Q: The target is the pentacotripeptide-repeat region of a PRORP domain-containing protein from Amygdaloideae.

Target sequence: MKLLRSSSNPWRGYAISRVFGALFYSTEVLPSSSSPPFELLHSRIWQIRNPRDSILPVLRQWRVEGGDVKQPELQGFIKRLRGYRRYCHALQISEWMSDEMKHVLRPGDIAVRLDLTSKVHGLEEAERYFDSIPESLKVVPVYGALLYCYAKHNCLEKAESVFEKMKELGFLKVPLCYNTMLNLYSQMGKHGKPLRM

Starting nanobody, numbered sequentially: QVQLQESGGGLVQAGGSLRLSCAASGSLSSNYSMGWYRQAPGKQREFVAISGRSYTYYAGSVKGRFTISRDNAKNTVYLQMNSLEPEDTAVYYCNVLNNNRQYWGQGTQVTVSA

Predicted structure:
């Protein structure tokens, strides 16, 4: 029962709470030209339970139905999906923003995509993505994300090289990068054994 | 093939000082890091200090009290430990990071009595 709102269309009866999963949903194609409610998009995205199923067909169909999707709303989906560890889906939205919707990404969005790329596709693909970023956009958040990726993968030599580059560029104004290196050294000590020769 | 020899541990009263040393020998590159970890009974081995490529790093619990220094001609690292507390009691292990491999000494006991 209901719905939703809105036009004389009998099947837009949808409701959403700020909590995932509280949604009404119609399976029929809507004949009206009125814009579908944003809560329906949220419901469709959250109903994808298999991580191997792509989220992109849902986004593309939403646009065909006349739905609007603004960059802050996509950033919100990415943030929530990351919180639930749905990294493949979060990356699909991040790539869709730049590649299909042609949104202009900010350094924070680039940093998020770099992190997601490393989680989904591994460090080498994250490195290729980093290399593709224009130099004018390789600012503090982007270098910080790369440092974090190397530290998380225990790549000491590469992490130190990134740290040195950030020092050259004047990007080491806050303790976060130093603390990242401290954590890397701490983690490396937990896995080594005392040597006897 | 890197070999490490620690020395300088012992028993000391709280508030006292000790100086640890660790000499590295064998196949070392021109860019290696040397440092110290410690392990108290029943605890995981924890980071103390390291002389990295471009920066020196200290655990928060020893910063200001311990000083790491290095003699590159002798491939030797030192840990000057001042204002020692009973919580510093542990086996101290020398660590070398060379070409992404870790090498560890046998450890030297440091005991700080109240």
């Amino acid at each position: 029962m209901k719905l939703l709102r809105s036009s004389s269309n009998p099947w837009r009866g949808y409701a959403i709470s700020r909590v995932f999963g509280a949604l009404f949903y119609s399976t029929e194609v809507l004949p009206s030209s009125s814009s579908p409610p944003f809560e329906l998009l949220h419901s469709r995205i959250w109903q994808i339970r298999n991580p191997r199923d792509s989220i992109l067909p849902v986004l593309r169909q939403w646009r065909v139905e006349g739905g609007d999707v603004k960059q802050p709303e996509l950033q919100g989906f990415i943030k929530r999906l990351r919180g639930y560890r749905r990294y493949c889906h979060a990356l699909q939205i991040s790539e869709w923003m730049s590649d299909e919707m042609k949104h202009v990404l900010r350094p924070g969005d680039i940093a998020v995509r770099l992190d997601l790329t490393s989680k989904v596709h591994g460090l080498e693909e994250a490195e290729r993505y980093f290399d593709s970023i224009p130099e004018s956009l390789k600012v503090v958040p982007v270098y910080g994300a790369l440092l974090y990726c190397y530290a998380k993968h225990n790549c000491l030599e590469k992490a130190e090289s990134v740290f040195e580059k950030m020092k050259e560029l004047g990007f080491l104004k806050v303790p976060l990068c130093y603390n990242t290196m401290l954590n890397l050294y701490s983690q490396m000590g937990k896995h080594g054994k005392p040597l006897r020769m | 093939q890197v070999q490490l020899q620690e020395s300088g541990g012992g028993l000391v009263q709280a508030g006292g000082s000790l100086r640890l040393s660790c000499a590295a020998s064998g196949s070392l590159s021109s860019n290696y890091s040397m440092g110290w970890y410690r392990q108290a009974p029943g605890k995981q081995r924890e980071f103390v200090a390291i002389s990295g490529r471009s920066y020196t790093y200290y655990a928060g619990s020893v910063k200001g009290r311990f000083t790491i220094s290095r003699d590159n001609a002798k491939n030797t690292v030192y840990l000057q430990m001042n204002s020692l507390e009973p919580e510093d009691t542990a086996v101290y292990y020398c660590n070398v990071l060379n070409n992404n491999r870790q090498y560890w000494g046998q450890g030297t006991q440091v005991t700080v009595s109240a």

A: All structures and binding effects here are model predictions, so experiments might show something different.

Q: The first trial is L97F. In the binder's CDR3, L97 rests against the target's L156, Y185 and M188. How does predicted binding shift, if at all?

A: It shifts downward. The variant has no reliable pose, so its contacts are unknown. The larger ring may be hard to accommodate in this version of the interface.

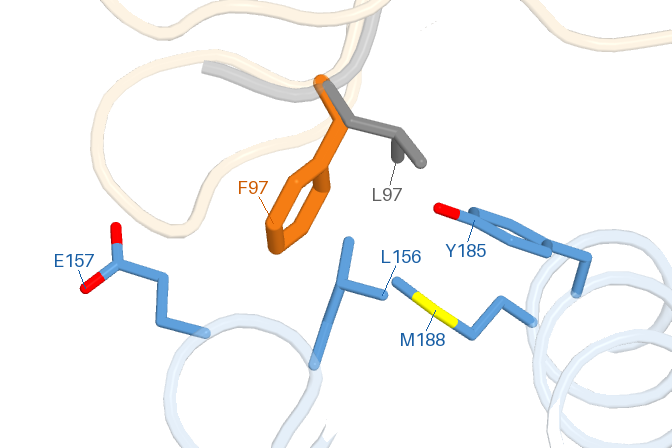
L97F overlaid on the earlier pose near target L156, Y185 and M188, with the old side chain gray, the new one orange and target residues blue. Here and below, any dashes link polar atoms that lie close in one sampled model; the text counts only contacts that most of the models share.

Q: The binder's G52, in CDR2, only grazes target E160 and Y185. Does predicted binding rise after G52M?

A: No, it falls, and the binder cannot be placed with confidence. Glycine has no side chain, so methionine may crowd the site or restrict the loop's shape.

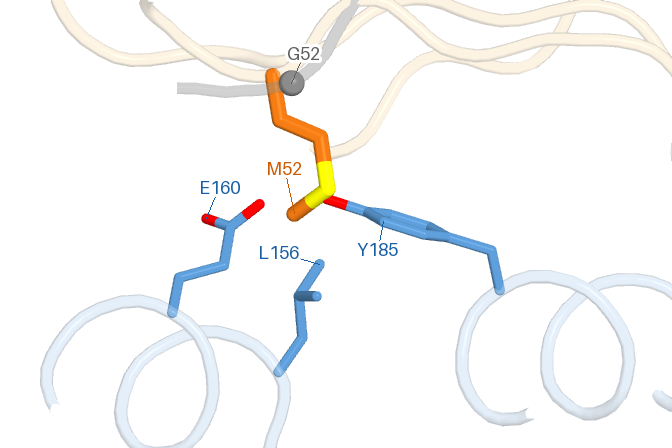
G52M overlaid on the earlier pose near target L156, E160 and Y185.

Q: Next door, R53 lies against target E160. True or false: with R53Y, the binder is predicted to bind less well than the working design, still the starting sequence.

A: True. The pose is uncertain, but tyrosine removes a positive charge that probably suits this glutamate-rich helix.

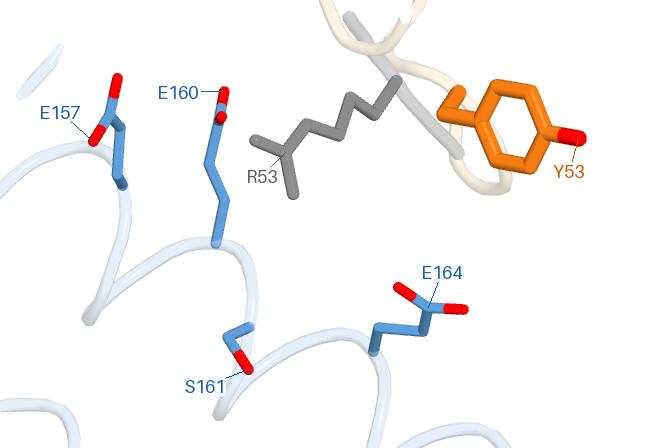
R53Y near target E157, E160, S161 and E164.

Q: Q102, in CDR3, touches target M188 and hydrogen-bonds to its backbone. Is Q102T likely to make the binder stickier?

A: No, it is predicted to be less sticky, and no dependable pose emerges. Threonine is polar too, but may be too short to reach that backbone.

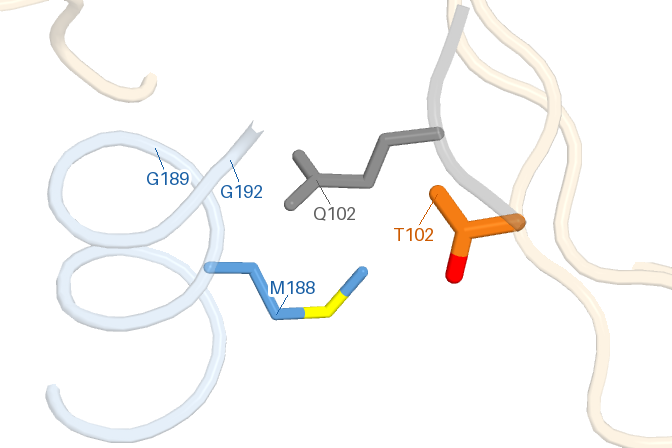
Q102T near target M188, G189 and G192.

Q: Y58, in CDR2, brushes target Y178 and L182. If Y58I were built, would it beat the working design?

A: Most likely, yes, by the predictions, so Y58I is carried forward. The backbone of I58 now hydrogen-bonds to target Y178, while the binder's Q102 keeps its bond to M188 but no longer nestles against it. Isoleucine favors extended strands and may help position the backbone.

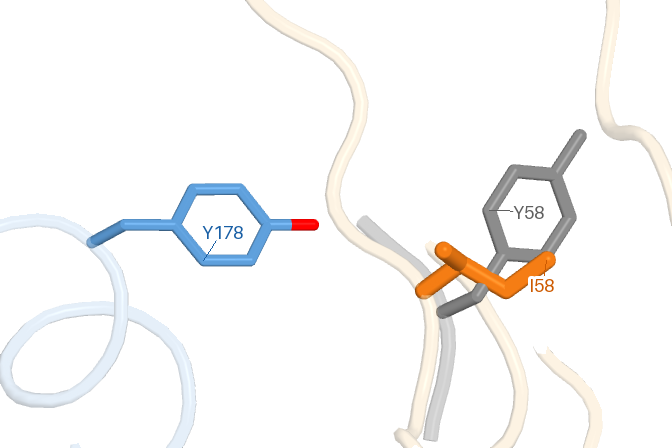
Y58I beside target Y178.

Q: With I58 in place, G52 still makes only glancing contact with target E160 and Y185. Which way does G52M move predicted binding now?

A: Sharply downward, again without a trustworthy pose. The change at 58 does not seem to have made room for methionine.

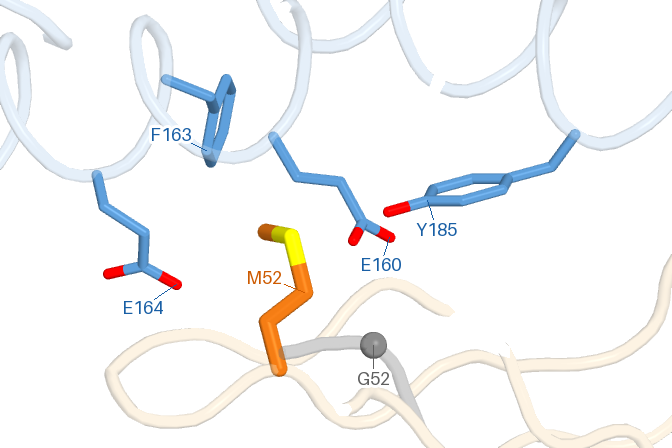
G52M near target E160, F163, E164 and Y185.

Q: In this design, R53 leans on target E160, bonds to it through its own backbone, and also hydrogen-bonds to S161. Does R53Y raise predicted binding here?

A: No, it falls a long way, and the placement is unresolved. A rigid, neutral ring is probably a poor substitute for a flexible, positive side chain on this acidic surface.

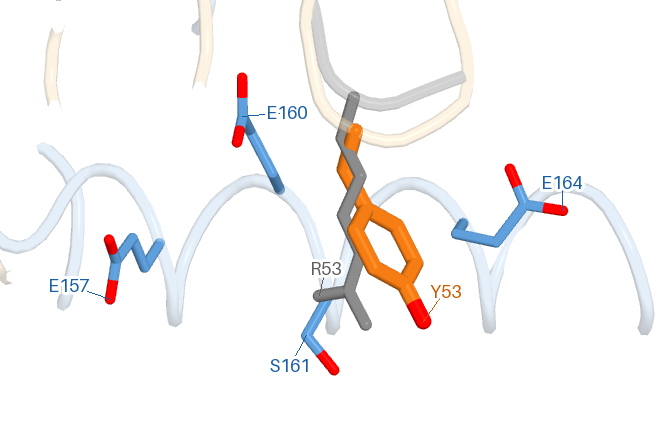
R53Y near target E157, E160, S161 and E164.

Q: Q102 still hydrogen-bonds to the backbone of target M188. True or false: Q102S leaves predicted binding below that of the working design.

A: True, far below. There is no firm pose to inspect, but serine, like threonine, is shorter than glutamine. Both results suggest that reach matters here.

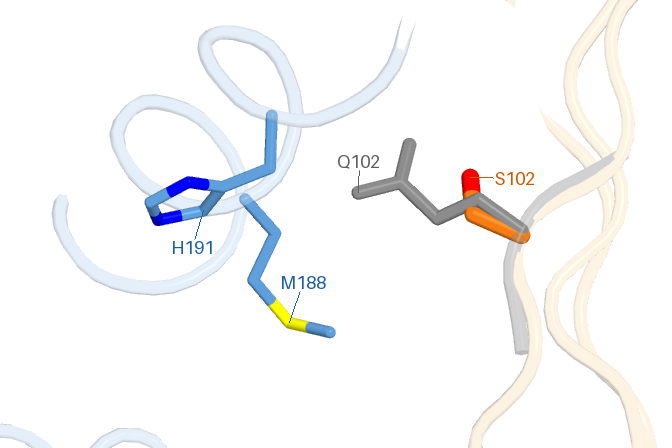
Q102S overlaid on the earlier pose near target M188 and H191.

Q: Y57, in CDR2, sits against target F163, Y178, M181 and Y185. Should Y57L make the binder stickier?

A: Yes, it is predicted to be stickier, and Y57L joins Y58I in the working design. Leucine keeps contact with Y178 and Y185. The backbones of the binder's R53 and S54 gain hydrogen bonds to target E164, and Q102 settles against M188 again. Meanwhile, the binder's F47 loses touch with target S186, and I58 loses its bond to Y178. A smaller hydrophobic side chain may let CDR2 seat better against the helix carrying E164.

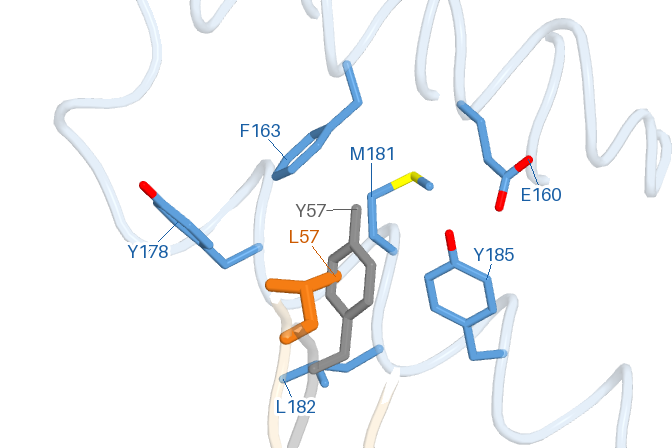
Y57L among target E160, F163, Y178, M181, L182 and Y185.

Q: The binder's I58 now just skims target L182. Would an I58R variant outdo the working design?

A: Probably not; they are predicted to be about even, so I58 stays. Arginine only skims L182 as well. Such different residues faring alike suggests that this side chain now contributes little directly.

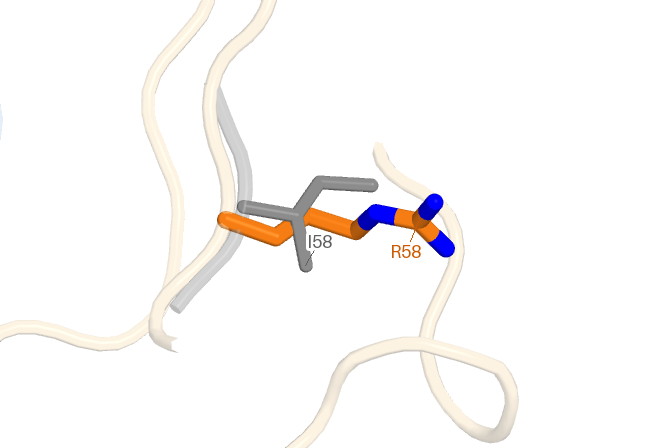
I58R, with no target residue close enough to be drawn.

Q: In the Y57L/Y58I design, L97's only steady contact is target L156. What does L97F do to predicted binding?

A: It shifts it upward, and L97F is kept. Phenylalanine spans target L156, Y185 and M188. The binder's Q102 trades its close fit against M188 for a hydrogen bond to that residue's backbone, and W104 gains contact with target G189.

The same mutation hurt the starting design, where leucine already reached Y185 and M188. The CDR2 changes may have shifted the binder enough to open a gap that the ring can fill.

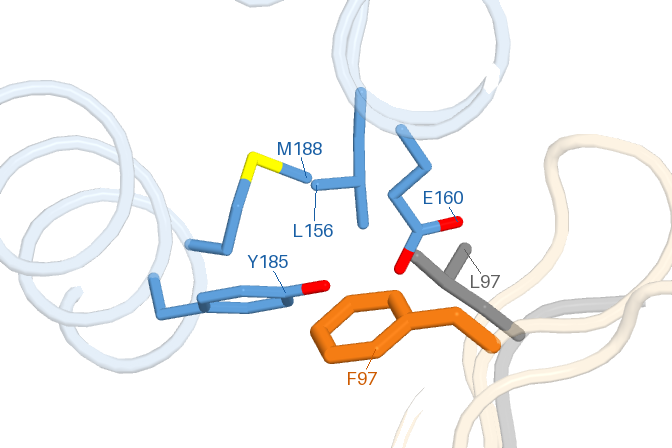
L97F near target L156, E160, Y185 and M188.

Q: R53 now hydrogen-bonds to target E164 through its own backbone. Is there a predicted rise in binding after R53K?

A: No, it stays about flat, and R53 remains. Lysine makes the same backbone bond. It also keeps the positive charge and flexibility, which may explain why it is tolerated where tyrosine was not.

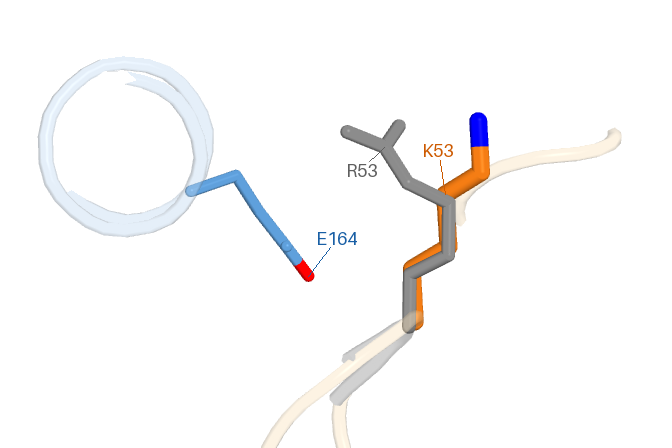
R53K beside target E164.

Q: I50, in CDR2, presses against target Y185. True or false: I50D is predicted to bind less well than the working design.

A: True, by a wide margin, and with no credible pose. Aspartate would replace a hydrophobic contact with a charge that is costly to bury, and nearby target E160 could repel it.

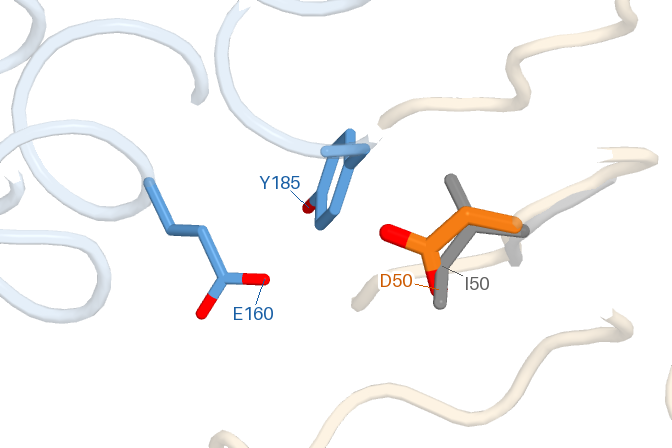
I50D overlaid on the earlier pose near target E160 and Y185.

Q: G52 now lightly touches target E164. Is G52L likely to make the binder stickier?

A: No, it is predicted to be less sticky, so glycine stays. Leucine does contact target E160 and E164. In CDR3, the backbone of N99 gains a hydrogen bond to target E157, while N100 loses one to it. Like methionine, leucine puts hydrophobic bulk beside charged residues and may strain the loop, so added contact need not help.

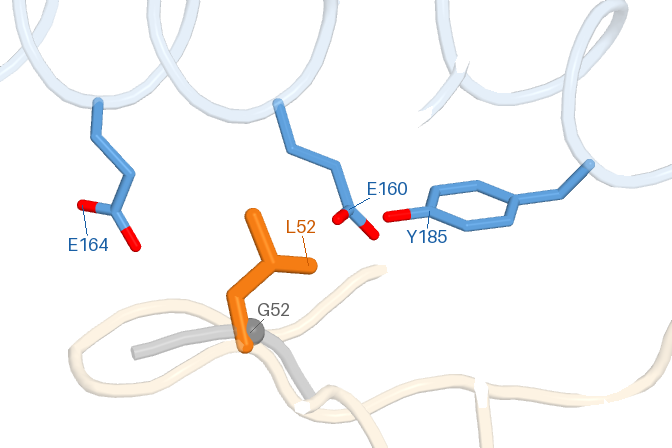
G52L near target E160, E164 and Y185.

Q: N31, in CDR1, has no consistent contact with the target. Would N31S, if built, beat the working design?

A: Probably not; the predictions put them about level, and N31 is retained. Serine grazes target E157, and the binder's framework Y93 loses contact with target P194. Exchanging small polar residues at the rim seems to matter little.

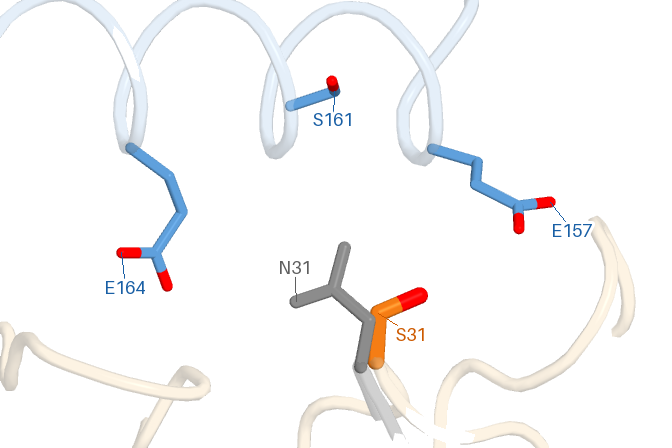
N31S near target E157, S161 and E164.

Q: Which design is best overall?

A: Y57L/Y58I/L97F, which has a confidently modelled interface and is predicted to bind far better than the start.

Final sequence: QVQLQESGGGLVQAGGSLRLSCAASGSLSSNYSMGWYRQAPGKQREFVAISGRSYTLIAGSVKGRFTISRDNAKNTVYLQMNSLEPEDTAVYYCNVFNNNRQYWGQGTQVTVSA

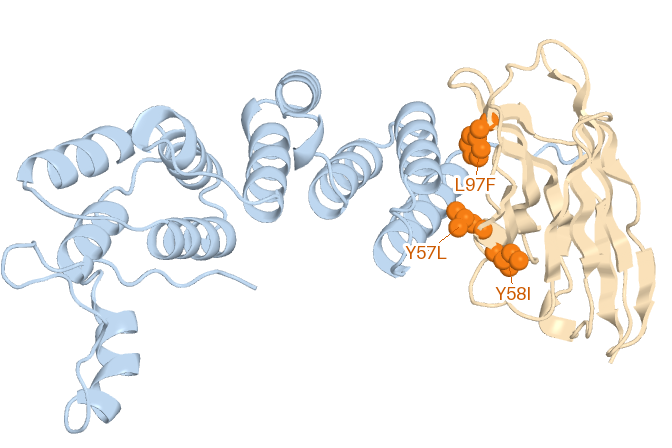
The final complex, with the target pale blue, the binder pale orange and the side chains that differ from the start as orange spheres.

Q: What does this target want from a binder?

A: The predictions favor hydrophobic cover around target Y185, supplied by the binder's Y37, F47, I50, L57 and F97. Leucine is preferred to tyrosine at 57, and phenylalanine helps at 97 only in the design with the CDR2 changes. Isoleucine improves on tyrosine at 58, though arginine later does as well.

Along the acidic helix, the modelled interface relies on polar partners: binder S33 for target E160, N100 for E157, and S54 and the backbone of R53 for E164. Position 53 does best with arginine or lysine, and 52 with glycine.

The target's backbone offers further anchors: M188 for binder Q102, Y185 for Y37, and G189 and G192 for R45. These framework residues, Y37 and R45, were never varied, so their importance is inferred from contacts alone.

The predictions argue against a negative charge at 50, hydrophobic bulk at 52, tyrosine at 53 and short side chains at 102.